# Shaping a minibinder against an actinomycete response regulator

The target is a response regulator from Actinomycetes, or possibly one domain of it.

Target sequence: MDTQDVLDRPARRRPPTVLLVEDEDDQRELVTVYLRRSGCEVISAPSAEAGLDLIEGVDLDLAVVDLRLPGMSGWTLSSALHERDPRCPIVVTSVLDLESYPPAHTALPKPFSIGQLRTALGRLLPHWSPT

The starting design is a helical minibinder of 94 residues: RKLSEEELFEEARLLFVKFKLFKRAGPDSYKKFIENMEDDELEDFIFIALSILDFLLKLDYEDFPFFKNKEEYDEFIDFIKELLDFAFFVRERR

The site on the target spans a helical face from Asp26 to Arg37, a loop from Lys110 to Ser113, the start of the following helix, and Val95 in another loop. All structures and outcomes here are computed, with no binding measurements behind them. Each variant is made from the best design so far, called the template, and compared with it.

## The charged edge and the loop contacts

Which way does binding move with R13K+R93S, where the binder's Arg13 in helix 1 forms a salt bridge with target Glu29, and Arg93 in helix 4 has no lasting target contact? Upward, by prediction, and this variant becomes the template. Lys13 keeps the bridge and Ser93 stays off the interface, while binder Glu10 now pairs with target Arg37 and binder Leu21 reaches target Pro111. These additions may explain the gain, but neither change can be credited alone.

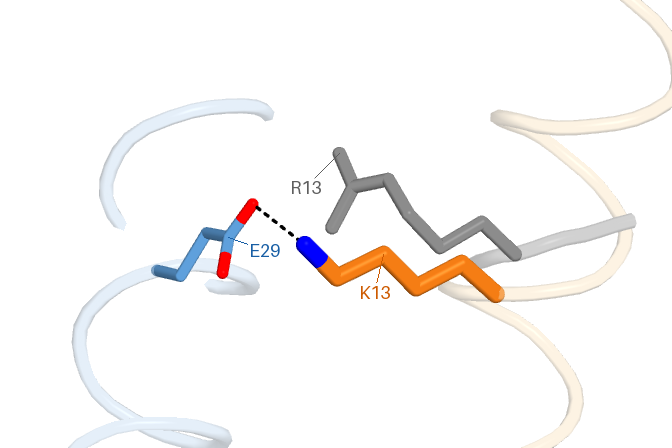
R13K beside target Glu29, with the old side chain gray, the new one orange and target residues blue. Dashes in these pictures mark polar contacts in a single prediction; the text counts only contacts that most of the models share.

Is E11D likely to harm binding, given that Glu11 in helix 1 pairs with target Arg37? Yes, it is predicted to be harmful. Asp11 retains the salt bridge and binder Glu10 gains contact with target Val33, so the contacts leave the loss unexplained.

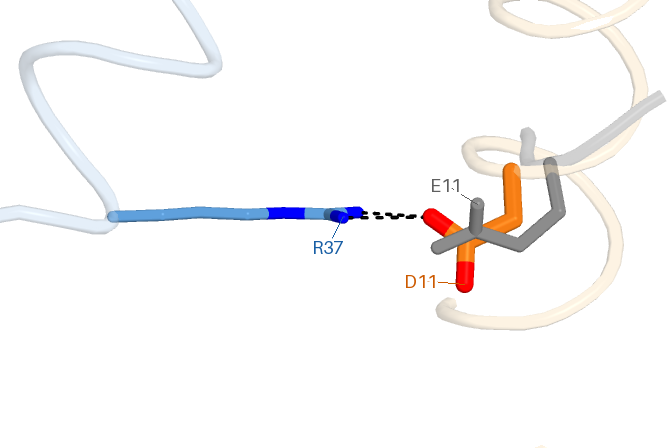
E11D with target Arg37.

Would binding stay the same with F22R, which replaces a helix 1 ring resting on target Pro111? No, it is expected to fall sharply. The binder can no longer be placed reliably on the target. An aromatic face suits proline's nonpolar ring, and a flexible, charged arginine is probably a poor substitute.

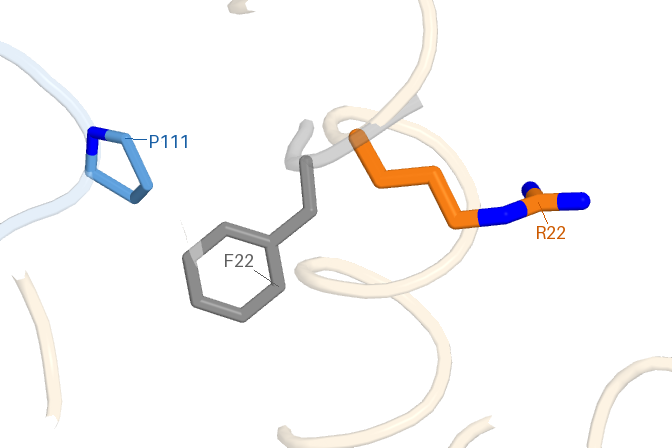
F22R laid onto the earlier design's pose, with target Pro111.

In which direction does E10W, which removes the helix 1 glutamate newly paired with target Arg37, take binding? Downward, as modelled. Trp10 lies against target Glu29 and Val33, but that packing apparently fails to repay the lost charge pair.

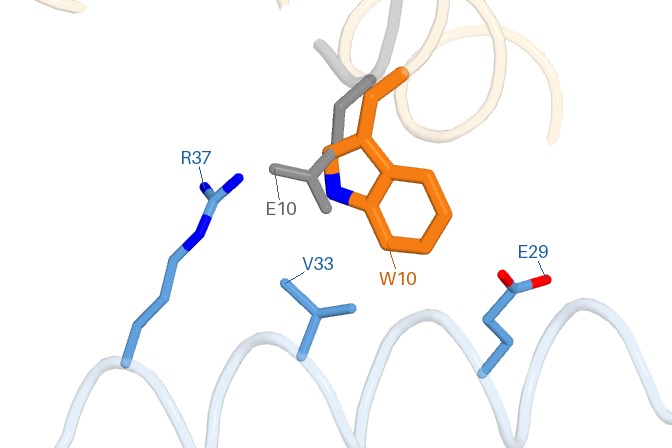
E10W among target Glu29, Val33 and Arg37.

Is E41P likely to hurt, when Glu41 in helix 3 hydrogen-bonds to target Ser113 and the backbone of Gly115? Yes, predicted binding is far worse, and no dependable bound arrangement emerges. Proline cannot make those side-chain bonds and may also distort the helix.

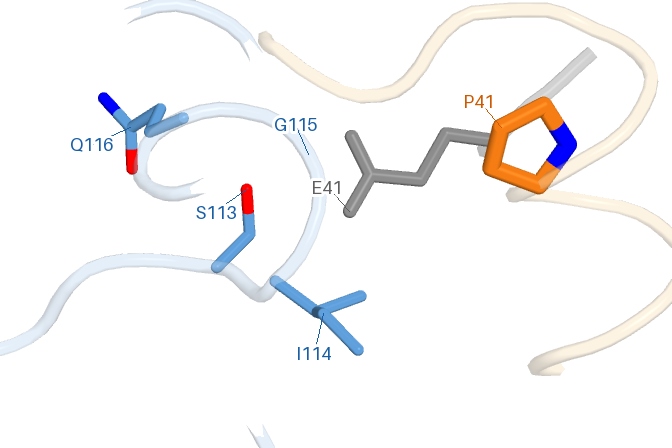
E41P with target Ser113, Ile114, Gly115 and Gln116.

## Along the binder's first helix

If the only difference were L21Q, replacing a leucine that touches target Gln27 and Pro111, would binding hold steady? No, it is predicted to rise, and the change enters the template. Gln21 hydrogen-bonds to target Gln27 while still lying against Pro111. Glutamine seems to suit this partly polar spot, offering an amide for bonding and a carbon stem for packing.

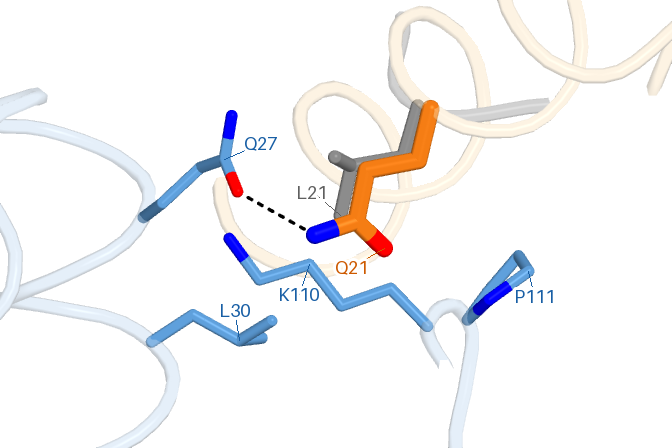
L21Q with target Gln27, Leu30, Lys110 and Pro111.

Where does binding go with E10K, which reverses the charge of a glutamate paired with target Arg37? Down, according to the prediction. Lys10 only grazes target Val33. As with tryptophan here, losing the salt bridge is a plausible cause.

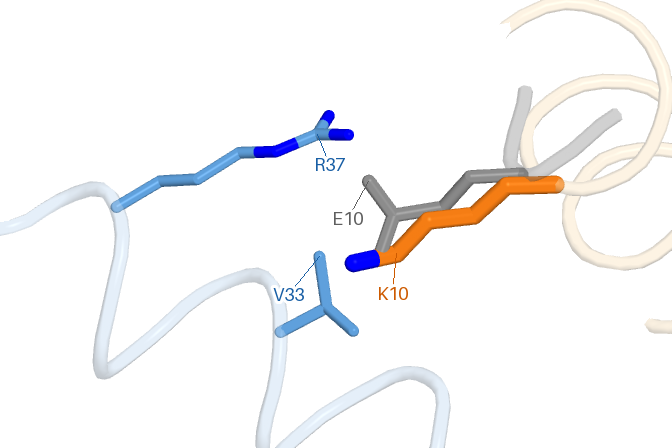
E10K near target Val33 and Arg37.

Is K18F+E41D likely to be harmful? Binder Lys18 lies against target Leu30 and Tyr34 and hydrogen-bonds to the Phe112 backbone, while binder Glu41 bonds to target Ser113 and Gly115. Yes, computed binding weakens. Phe18 touches target Leu30, Tyr34 and Pro111 without the backbone bond, and Asp41 holds only Ser113. Binder Val17, Gln21 and Arg24 also lose their respective contacts with target Gln27, Pro111 and Glu24. The interface seems to loosen, though either change could be responsible.

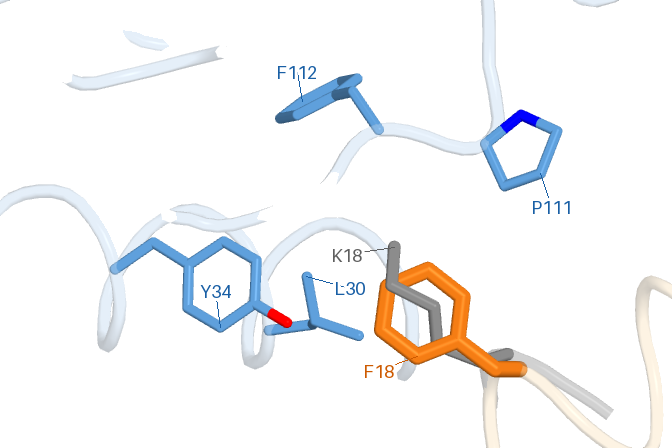
K18F with target Leu30, Tyr34, Pro111 and Phe112.

Would binding be unaltered by L14K+E41D, where Leu14 covers target Leu30 and Val33, and Glu41 bonds to target Ser113 and Gly115? No, a large drop is predicted, and the binder's placement becomes uncertain. Putting a charge on a nonpolar patch is probably costly, but the shorter acid at position 41 may contribute.

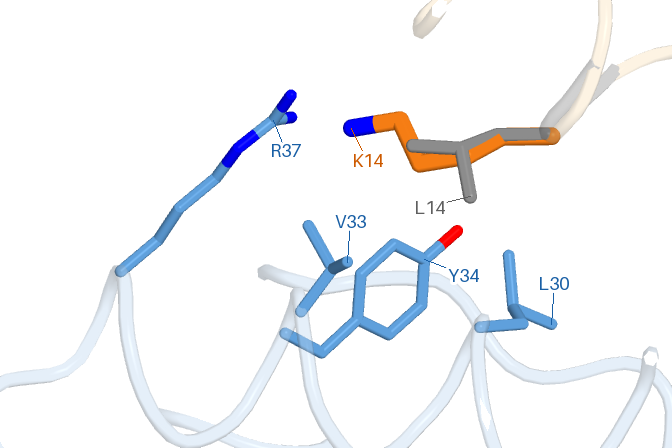
L14K laid onto the earlier design's pose, with target Leu30, Val33, Tyr34 and Arg37.

Which way does R24E move binding, given that binder Arg24 forms a salt bridge with the target's Glu24? Nowhere much: the prediction stays about flat, and the template keeps arginine. The new glutamate rests against target Val95, which perhaps offsets the lost bridge.

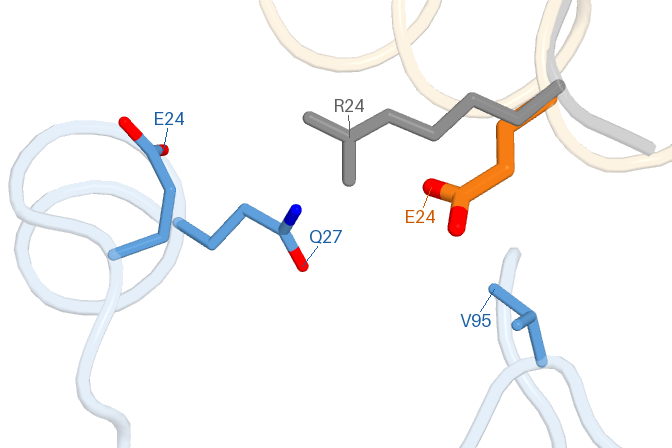
R24E with target Glu24, Gln27 and Val95.

## Around the target's Pro111 and Phe112

Is F33W likely to impair binding, given that Phe33 in helix 2 sits against target Pro111, Phe112 and Ser113? Yes, the predicted harm is large. Trp33 still touches Phe112 and Ser113 and adds a hydrogen bond to the Phe112 backbone, but it loses Pro111, and binder Lys18 stops packing against target Tyr34. The larger ring probably disturbs the fit by more than a hydrogen bond can repay.

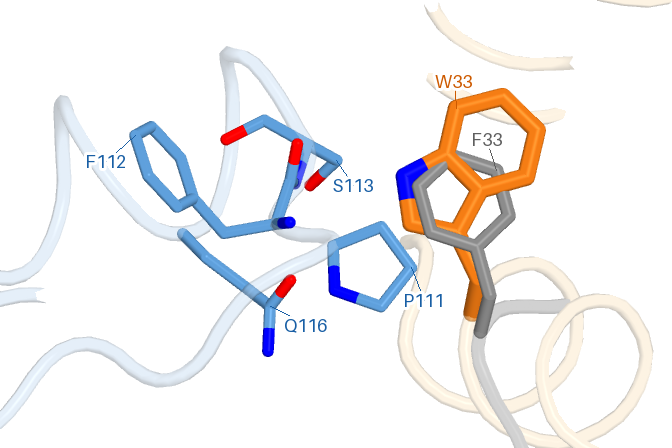
F33W with target Pro111, Phe112, Ser113 and Gln116.

Would binding remain the same with K18E, replacing the lysine that meets target Leu30, Tyr34 and the Phe112 backbone? Yes, it is expected to be about the same, and the change is not kept. Glu18 touches Leu30 and hydrogen-bonds to Tyr34, while packing against target Gln27 passes from binder Val17 to Gln21. Position 18 apparently does not need a positive charge.

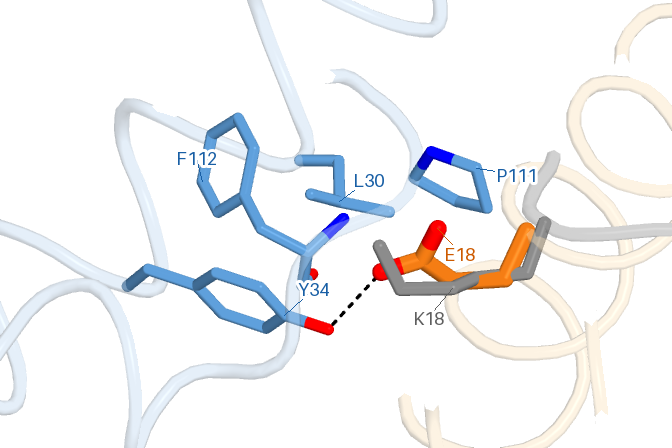
K18E with target Leu30, Tyr34, Pro111 and Phe112.

Which direction does binding take with F33L+E41R, altering both the ring against target Pro111 to Ser113 and the acid bonded to target Ser113 and Gly115? Steeply downward in the prediction, with no trustworthy bound structure. Leucine may cover the loop poorly, and arginine's side chain cannot accept hydrogen bonds as glutamate's does, but their effects cannot be separated.

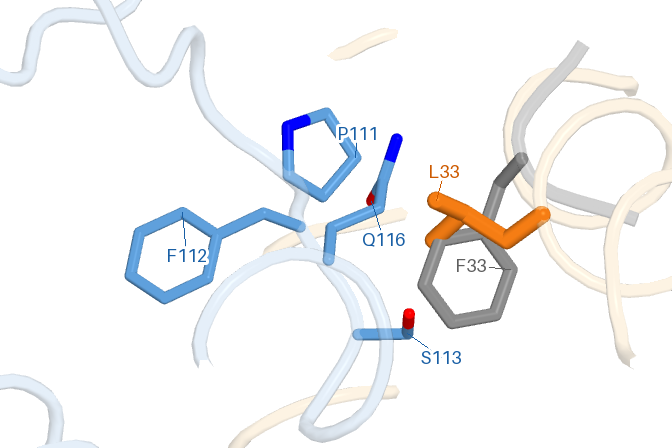
F33L with target Pro111, Phe112, Ser113 and Gln116.

Is K18I likely to do harm, given Lys18's contacts with target Leu30, Tyr34 and the Phe112 backbone? No, it is predicted to help, and it joins the template. Ile18 only brushes target Leu30, Tyr34 and Pro111, so the contacts do not explain the gain. One possibility is that a compact, uncharged side chain costs less to shield from water than lysine or glutamate.

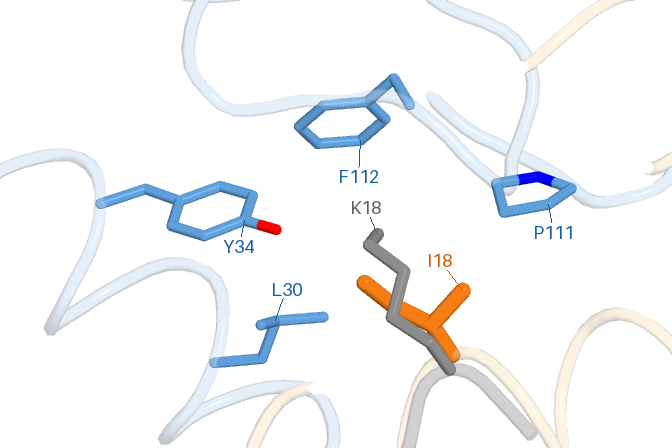
K18I with target Leu30, Tyr34, Pro111 and Phe112.

## The helix 1 face and its surroundings

If F47Y were the only difference, at a helix 3 position with no persistent target contact, would binding stay the same? Yes, modelled binding is about level, and the template keeps Phe47. Tyr47 also stays off the interface, which probably explains the result, although binder Glu10 comes near the similarly charged target Glu29.

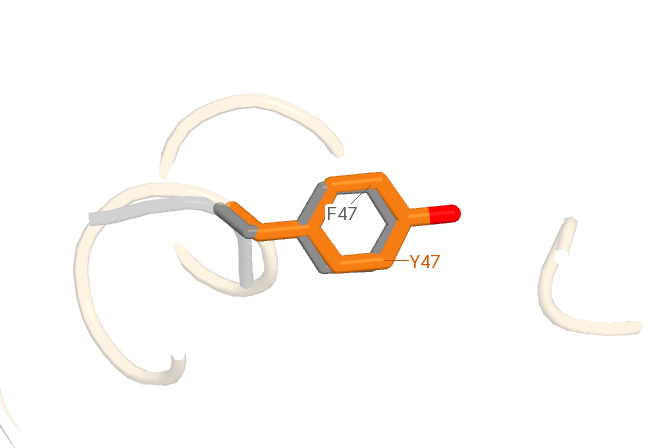
F47Y, with no target residue close enough to be drawn.

Which way does binding go with V17G, which removes a helix 1 side chain nestled against target Asp26, Gln27 and Leu30? Far downward, as computed. Gly17 offers only a backbone hydrogen bond to Gln27, while binder Ile18 settles against target Leu30 and binder Ser29 against target Pro111. Glycine probably leaves a gap and may also destabilize the helix.

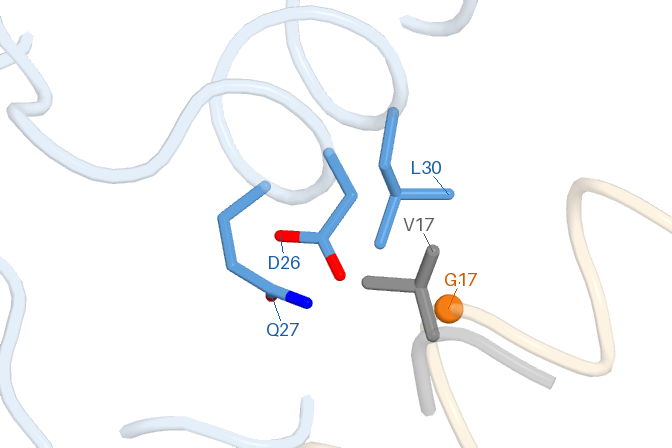
V17G with target Asp26, Gln27 and Leu30.

Is R24E likely to be harmful in the template that now carries Ile18, where binder Arg24 still pairs with target Glu24? No, here it is predicted to be beneficial, and it is carried forward. The binder's glutamate again rests on target Val95, and binder Glu10 approaches target Glu29. These contacts do not account for the gain. Only K18I separates this variant from the earlier R24E variant, which suggests that the effect depends on position 18.

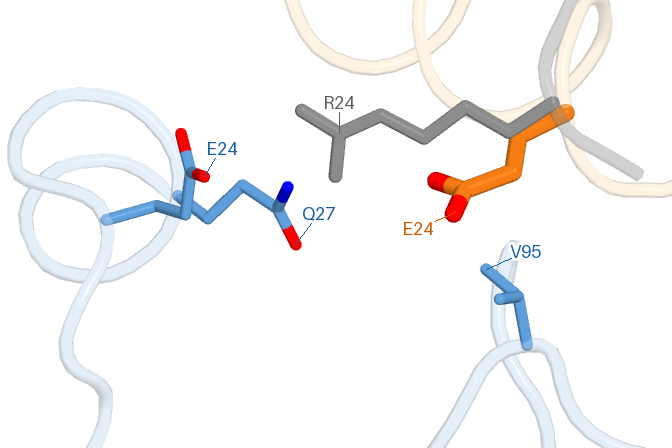
R24E beside target Glu24, Gln27 and Val95.

Would binding be unchanged by L14R, replacing the helix 1 leucine on target Leu30 and Val33? No, it is expected to decrease. Arg14 keeps that packing but brings its positive charge near target Arg37. Binder Gln21 and Met37 gain packing against target Gln27 and Ser113 respectively, while target Glu29 loses both its bridge to binder Lys13 and its closeness to binder Glu10. Repulsion from Arg37 and the lost bridge probably outweigh the gains.

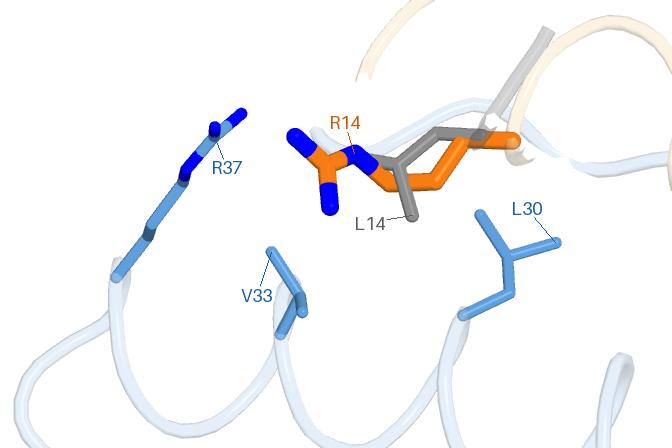
L14R with target Leu30, Val33 and Arg37.

## The whole interface

The best design overall carries R13K+K18I+L21Q+R24E+R93S. It is predicted to bind far better than the start, with a confidently modelled interface.

Final sequence: RKLSEEELFEEAKLLFVIFKQFKEAGPDSYKKFIENMEDDELEDFIFIALSILDFLLKLDYEDFPFFKNKEEYDEFIDFIKELLDFAFFVRESR

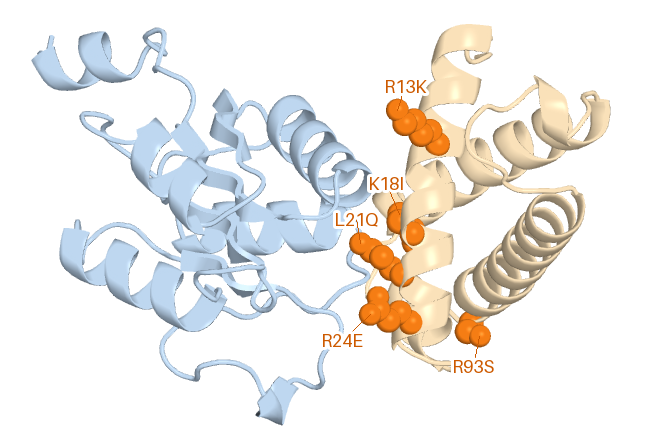
The final complex, with the target pale blue, the binder pale orange and side chains that differ from the start as orange spheres.

What does this target want from a binder? The predictions favor a nonpolar center: binder Leu14 and Val17 around target Leu30, and binder Phe22 and Phe33 against the Pro111 loop. Beside it they favor specific hydrogen bonds, from binder Gln21 to target Gln27 and from binder Glu41 to target Ser113 and Gly115. Isoleucine fares best among the residues tried at binder position 18, and with it in place, glutamate is preferred at 24.

At the edge, binder Glu11, Lys13 and Lys20 complement target Arg37, Glu29 and Asp26 respectively. Glutamate is favored over aspartate at position 11, and over tryptophan or lysine at 10, although Glu10's bridge to Arg37 is absent from the final model.

The predictions argue against positive charge at binder positions 14 and 22, glycine at 17, tryptophan at 33 and proline at 41.